Substitutions in a minibinder against flagellar assembly protein H

The target is flagellar assembly protein H from Clostridia, possibly a single domain of it.

Target sequence: MGGKVLELESERLKAEGKAIGRAEGEAIGQARGEAIGQIQGEARLGSLITRLIQDQRTEEIPIVSVDSKRREQLYKEYGL

Starting binder: SVEEIVEKVRELKEELPPGSFSYIAKIVDALIKLYEKYKRGEVDEEKMRMTAEFILAIAEEALRKARQ

Here is the predicted structure of the unmutated complex.
């Protein structure tokens, strides 16, 4: 029981902390929704995301989901 | 918590139909390996949390589409 209440408070605190960066975060949130739809059909993008996680370059994941130039650069970098 | 997010991602992966979602399974496996490094103190907590939250959103959307 206590874990569920703490979980909800943790999510609320995350939302409040993001309020400061909300103006910049709105583009990232839209990017997540568009990227999620494309990932359904693109094994190549899934492979790129896997590599980014393995290399701990996770800040690139929202960017490559919406920036086709950056995505292609990283495809070349990883030989994908 | 980070652990709870990762656990939820693993659960959602098991609910996905086989076949066309195999790349999601690879992404989740990579997240789990990153989490093991995090437990050893090798990954920044905020980086781990942000990654887990993003992968959770990916898994949730994949499951939503699979049910349509």
């Amino acid at each position: 029981m206590g874990g569920k209440v703490l979980e909800l408070e943790s999510e609320r605190l995350k939302a409040e902390g993001k309020a400061i960066g909300r103006a910049e975060g709105e583009a990232i949130g839209q990017a997540r929704g568009e990227a999620i739809g494309q990932i359904q059909g693109e094994a190549r993008l899934g492979s790129l995301i896997t590599r980014l996680i393995q290399d701990q370059r996770t800040e690139e994941i929202p960017i490559v989901s919406v920036d086709s130039k950056r995505r292609e650069q990283l495809y070349k970098e990883y030989g994908l | 918590s980070v652990e709870e997010i990762v656990e939820k991602v693993r659960e959602l992966k098991e609910e996905l139909p086989p076949g066309s979602f195999s790349y999601i399974a690879k992404i989740v496996d990579a997240l789990i390996k990153l989490y093991e490094k995090y437990k050893r103190g090798e990954v920044d907590e905020e980086k781990m949390r942000m990654t887990a939250e993003f992968i959770l959103a990916i898994a949730e959307e994949a499951l939503r589409k699979a049910r349509q």

All structures and binding effects here are computed predictions, not experimental measurements.

1. Hypothetically, would Leu31Pro and Glu53Asn weaken or strengthen binding? Binder Leu31, in helix 2, grazes target Ile53; binder Glu53, in helix 3, grazes target Arg32. Result: Predicted binding weakens, and the starting design remains the running best. The binder shifts, and its Tyr23 loses target Ile39 and Ala43. Proline lacks a backbone NH and may distort helix 2.

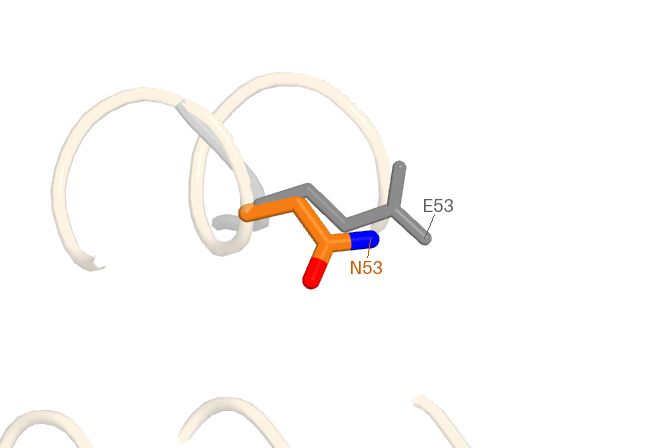
Glu53Asn, with the old side chain gray and the new orange; target residues, blue in close-ups, are too distant to appear. The close-ups each come from a single predicted structure, whose polar contacts are dashed; the discussion ignores those that don't recur across predictions.

2. How do Met50Phe and Ile58Lys alter recognition? In helix 3, Met50 has no stable contact, while Ile58 rests against target Ile36 and Ile39. Result: Predicted recognition improves, and both are carried forward. The binder repositions, with Phe50 against target Thr58 and Pro62, and Lys58 just reaching target Ser65. The ring may add nonpolar contact, or the lysine may favor the new placement.

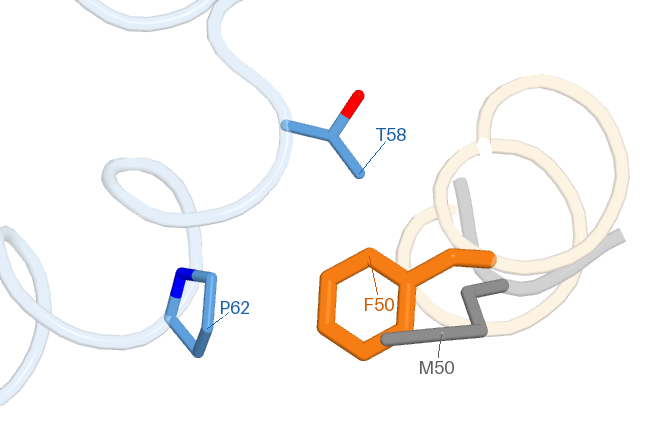
Met50Phe with target Thr58 and Pro62.

3. Would Ser20Pro, Lys26Asp and Ile27Met be worth keeping? Loop residue Ser20 has no lasting contact. In helix 2, Lys26 hydrogen-bonds to target Ser47 and meets Thr50, while Ile27 covers target Gly46 and Ile49. Result: Yes, predicted binding improves, and all three join the running best. Asp26 loses the hydrogen bond, Pro20 brushes target Ile39, and Met27 keeps isoleucine's partners. Flexible methionine may fit better over the small glycine.

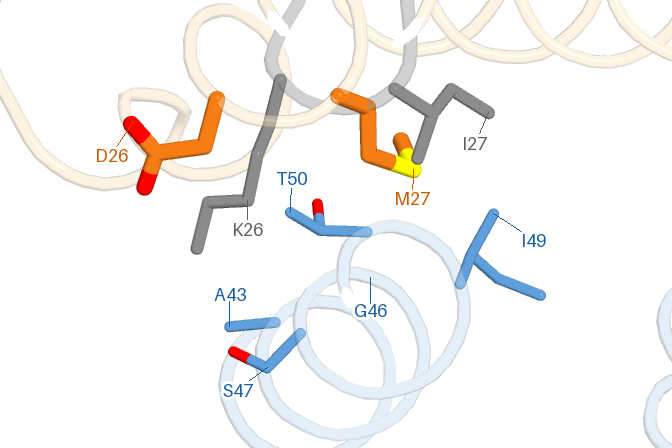
Ile27Met and Lys26Asp with target Gly46, Ser47, Ile49 and Thr50.

4. Would Lys47Tyr, Phe50Glu and Glu61Arg hinder or help binding? In helix 3, Lys47 skims target Thr58 and Glu59, Phe50 contacts target Ile61 and Pro62, and Glu61 lies near the like-charged target Glu42. Result: Predicted binding is far worse, and they are dropped. No reliable binding arrangement emerges, although arginine should relieve the repulsion. The cause is unclear.

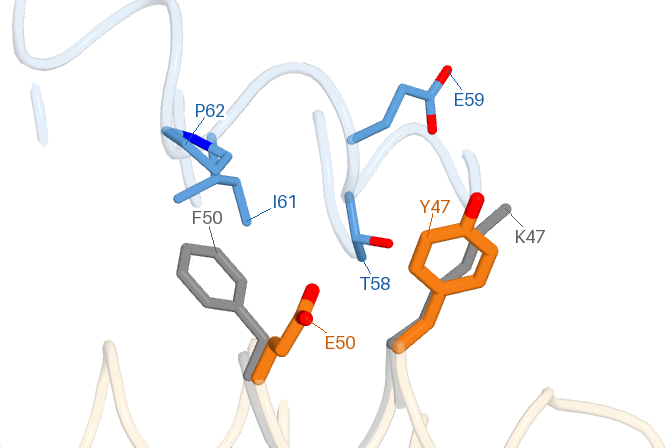
Phe50Glu and Lys47Tyr with target Thr58, Glu59, Ile61 and Pro62.

5. How do Asp26Gly, Phe50Asp and Phe54Tyr affect recognition? Asp26 grazes target Thr50, Phe50 meets target Ile61 and Pro62, and Phe54, in helix 3, covers target Ile49 and Ile61. Result: Predicted recognition is essentially unchanged, and the running best stands. Tyr54 preserves the aromatic packing, while Asp50 loses contact. The ring at 50 therefore seems dispensable here.

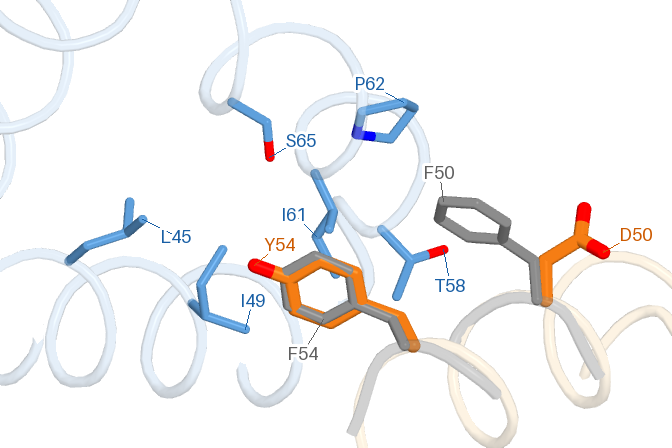
Phe54Tyr and Phe50Asp with target Ile49, Ile61 and Pro62.

6. Would Thr51Val, Phe54His and Lys65Arg be worth adopting? In helix 3, Thr51 touches target Ile53 and Thr58, Phe54 covers target Ile49 and Ile61, and Lys65 forms a salt bridge with target Glu42. Result: Not especially; predicted binding barely changes, and none is kept. Val51 and Arg65 retain those contacts, probably by conserving shape and charge. His54 holds only target Ile61.

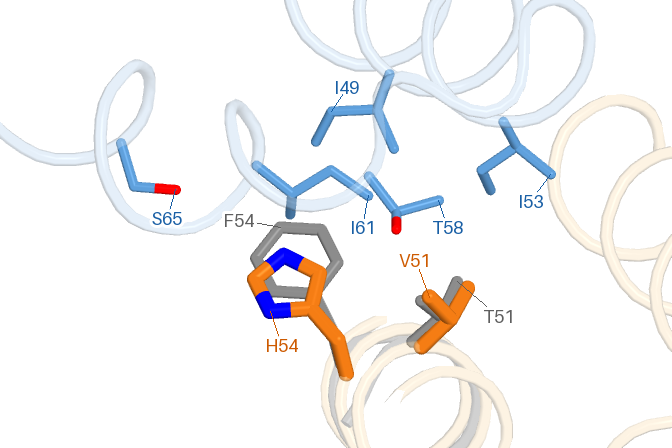
Thr51Val and Phe54His with target Ile49, Ile53, Thr58 and Ile61.

7. Would Tyr23His, Asp26Arg and Lys47Ile make binding worse or better? Tyr23, in helix 2, spans target Glu42, Ala43 and Gly46. Asp26 grazes target Thr50, and Lys47 skims target Thr58 and Glu59. Result: Far worse, by prediction, and all are discarded. Ile47 gains packing on target Thr58 and Pro62, but His23 retains only target Ala43, and binder Phe54 loses target Ile61. The smaller ring at 23 may cover too little surface.

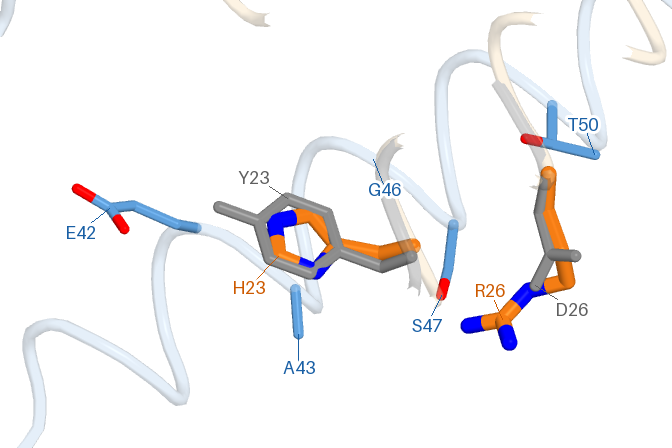
Tyr23His and Asp26Arg with target Glu42, Ala43, Gly46, Ser47 and Thr50.

8. What do Ala30His, Lys37His and Glu61Thr do to recognition? In helix 2, Ala30 sits against target Ile53, and Lys37 brushes target Gln56. Glu61 neighbors target Glu42. Result: Predicted recognition worsens sharply, and the running best stands. The complex cannot be modelled with confidence. Histidine may be too bulky for alanine's space.

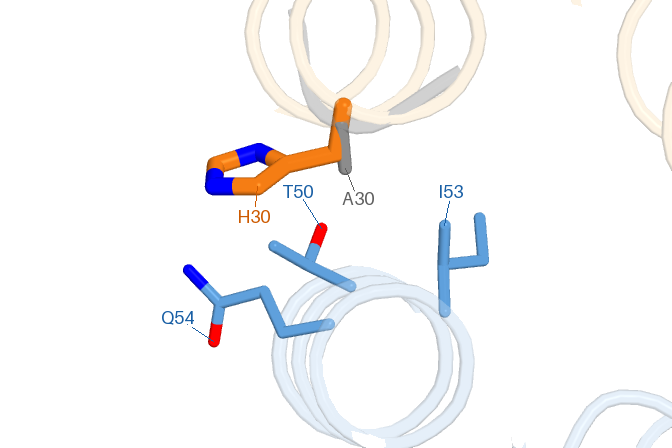
Ala30His with target Thr50, Ile53 and Gln54.

9. Would Pro20Asp and Thr51Tyr be worth keeping? Pro20 lightly touches target Ile39, and Thr51 nestles against target Ile53 and Thr58. Result: No, predicted binding declines steeply, with no dependable placement. A tyrosine could crowd a site that accepts valine, though the loop change may also contribute.

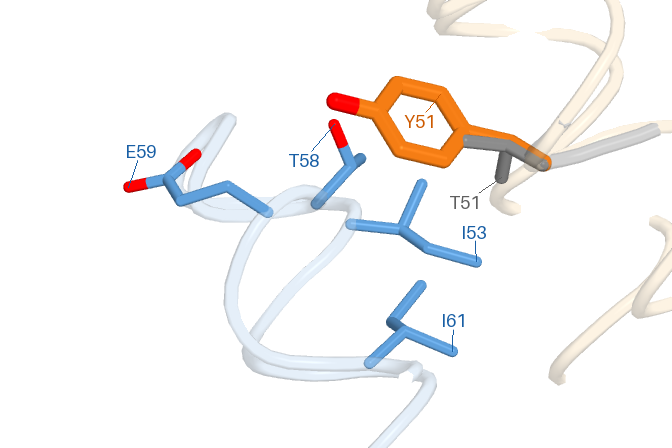
Thr51Tyr, overlaid on the earlier pose, with target Ile53, Thr58, Glu59 and Ile61.

10. Would Leu34Met, Lys47Met and Thr51Gln weaken or strengthen binding? Leu34, in helix 2, contacts target Ile53 and Gln56. Lys47 skims target Thr58 and Glu59, and Thr51 meets target Ile53 and Thr58. Result: Predicted binding weakens greatly, and none is kept. The binder's position becomes uncertain. Glutamine, like tyrosine, may be too long for position 51.

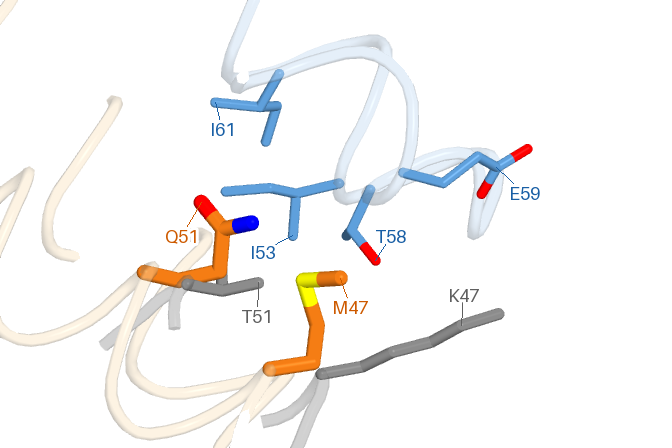
Thr51Gln and Lys47Met with target Ile53, Thr58, Glu59 and Ile61.

11. How do Met27Lys, Glu42Asp and Glu61Lys alter recognition? Met27 covers target Gly46 and Ile49, the binder's loop residue Glu42 grazes target Gln56, and Glu61 lies near target Glu42. Result: Predicted recognition deteriorates greatly, and the variant is dropped. No convincing complex forms in the model. Burying lysine's charge against a nonpolar patch is a plausible cost.

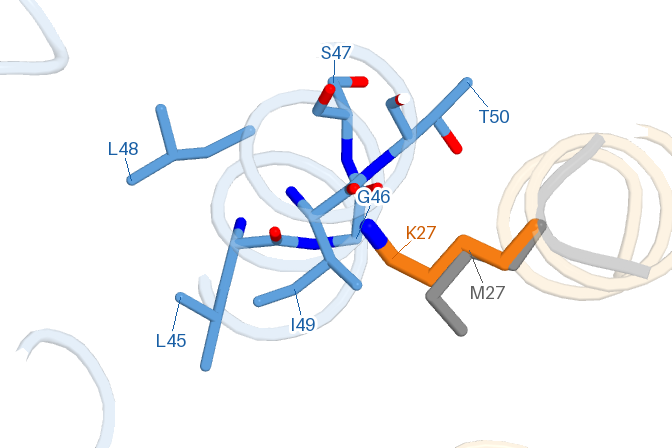
Met27Lys, overlaid on the earlier pose, with target Gly46, Ile49 and Thr50.

12. Would Leu12Ile, Leu34Gln and Ala66Phe be worth adopting? Leu34 contacts target Ile53 and Gln56. Leu12, in helix 1, and Ala66, in helix 3, make no stable target contact. Result: Yes, predicted binding improves, and this becomes the running best. Gln34 still touches target Ile53, and its amide hydrogen-bonds to target Gln56. That bond is the likeliest explanation, although Ile12 and Phe66 could act indirectly.

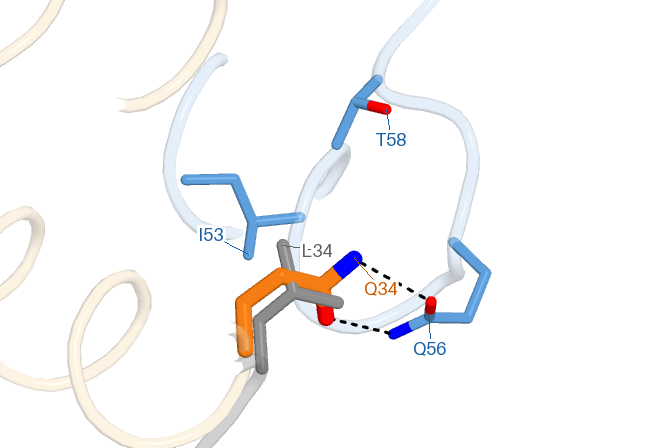
Leu34Gln with target Ile53, Gln56 and Thr58.

13. Would Val2Ile, Ile32Val and Lys65Arg hinder or help binding? Val2, in helix 1, and Ile32, in helix 2, lack lasting target contacts; Lys65 now only grazes target Glu42. Result: Neither, by prediction, so the running best stands. Arg65 leans on target Gln38, and the other two stay off the interface. These conservative changes probably disturb little.

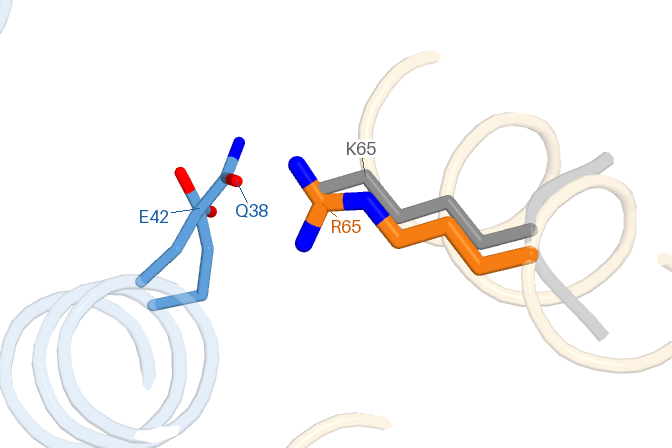
Lys65Arg with target Gln38 and Glu42.

14. How do Tyr23Phe, Met27Tyr and Thr51Val affect recognition? Tyr23 lies on target Glu42 and Ala43, Met27 on target Gly46 and Ile49, and Thr51 on target Ile53 and Ile61. Result: Predicted recognition is much poorer, and none is kept. Positions 23 and 27 retain their partners, and Val51 trades target Ile61 for Thr58, so contacts explain little. Since valine was tolerated earlier, suspicion falls on the lost hydroxyl at 23 or the rigid ring at 27.

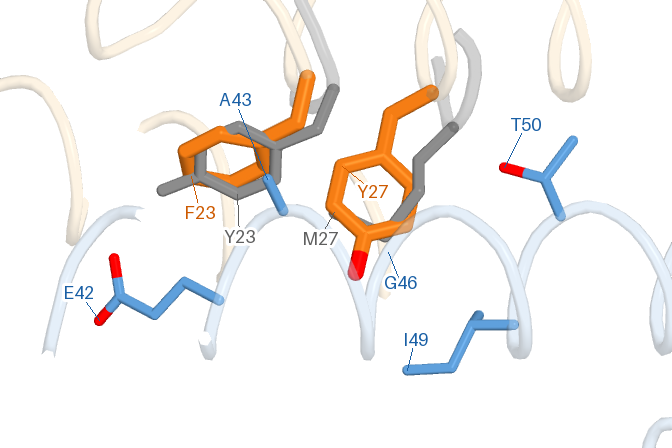
Met27Tyr and Tyr23Phe with target Glu42, Ala43, Gly46 and Ile49.

15. Would Asp26Glu, Phe50Gln and Ile55Trp be worth keeping? Asp26 grazes target Thr50, Phe50 rests on target Thr58 and Pro62, and Ile55, in helix 3, brushes target Ile53. Result: No, predicted binding falls sharply, leaving no trustworthy arrangement. Positions 26 and 50 have tolerated change before, so crowding by tryptophan seems likeliest.

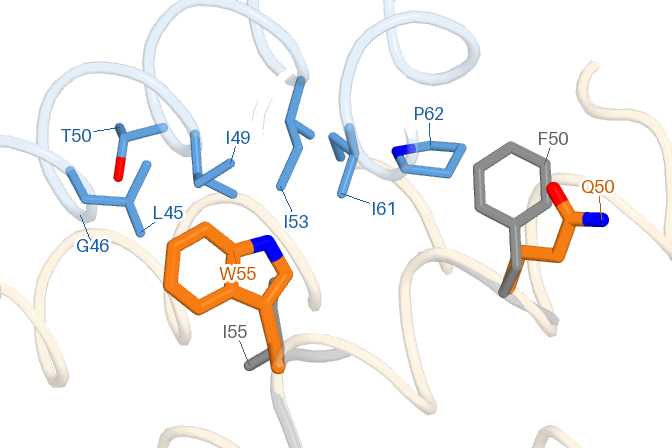
Ile55Trp and Phe50Gln, overlaid on the earlier pose, with target Ile49, Ile53, Ile61 and Pro62.

16. Would Tyr23Asn, Ala30Ser and Lys47Arg make binding worse or better? Tyr23 covers target Glu42 and Ala43, Ala30 meets target Ile53, and Lys47 skims target Thr58 and Glu59. Result: Far worse, by prediction, and all are discarded. The model cannot settle on a placement. Asparagine and serine may be poor replacements for ring and methyl packing.

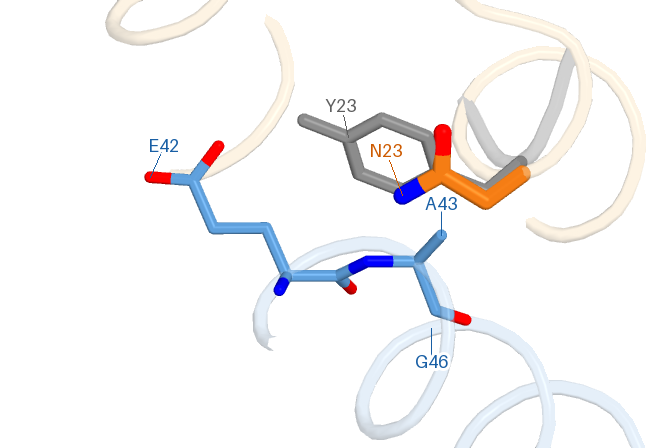
Tyr23Asn, overlaid on the earlier pose, with target Glu42, Ala43 and Gly46.

17. What do Asp26His, Lys37Thr and Phe54Gly do to recognition? Asp26 and Lys37 graze target Thr50 and Gln56, respectively; Phe54 covers target Ile49 and Ile61. Result: Predicted recognition worsens, and the running best stands. The binder docks differently, with His26 on target Ile49 and Ile53, and Gly54 just reaching target Val66. Glycine removes the ring and may loosen the helix.

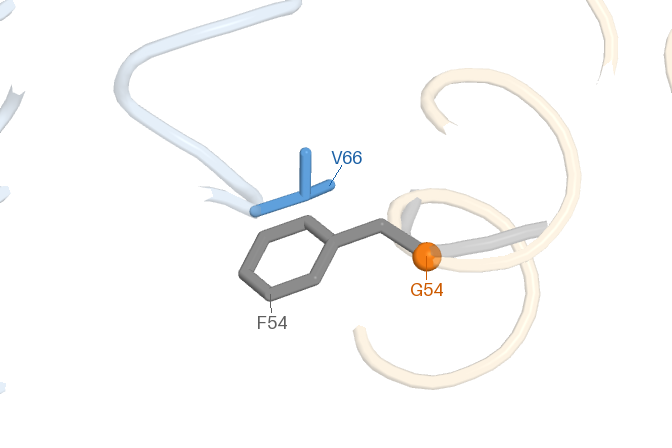
Phe54Gly, with the old binder overlaid on the new pose, and target Val66.

The overall best is variant 12, predicted to bind far better than the start, with a confidently modelled interface. It carries Leu12Ile, Ser20Pro, Lys26Asp, Ile27Met, Leu34Gln, Met50Phe, Ile58Lys and Ala66Phe.

Final binder: SVEEIVEKVREIKEELPPGPFSYIADMVDALIKQYEKYKRGEVDEEKMRFTAEFILAKAEEALRKFRQ

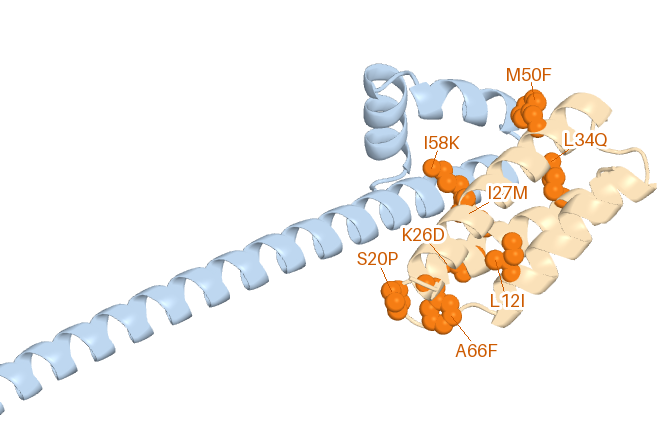
The final complex, with the target pale blue, the binder pale orange and substituted side chains as orange spheres.

The predictions favor a mostly nonpolar binder face on helices 2 and 3, though substitutions came in groups and individual roles remain inferences. On helix 2, they favor tyrosine at 23 over target Glu42 and Ala43, and a flexible nonpolar chain at 27 over target Gly46 and Ile49. Small Ala30 fits against target Ile53, and Gln34 supplies a hydrogen bond to target Gln56. On helix 3, they favor compact threonine or valine at 51 and a ring at 54 beside target Ile61. Phe50 covers target Thr58 and Pro62 but appears less essential.

The predictions disfavor replacing Tyr23, placing charge or a ring at 27, adding bulk at 30, 51 or 55, and introducing proline at 31 or glycine at 54. Every variant replacing binder Lys47 or Glu61 also fares far worse, so removing an apparent charge repulsion is no guarantee of a predicted gain.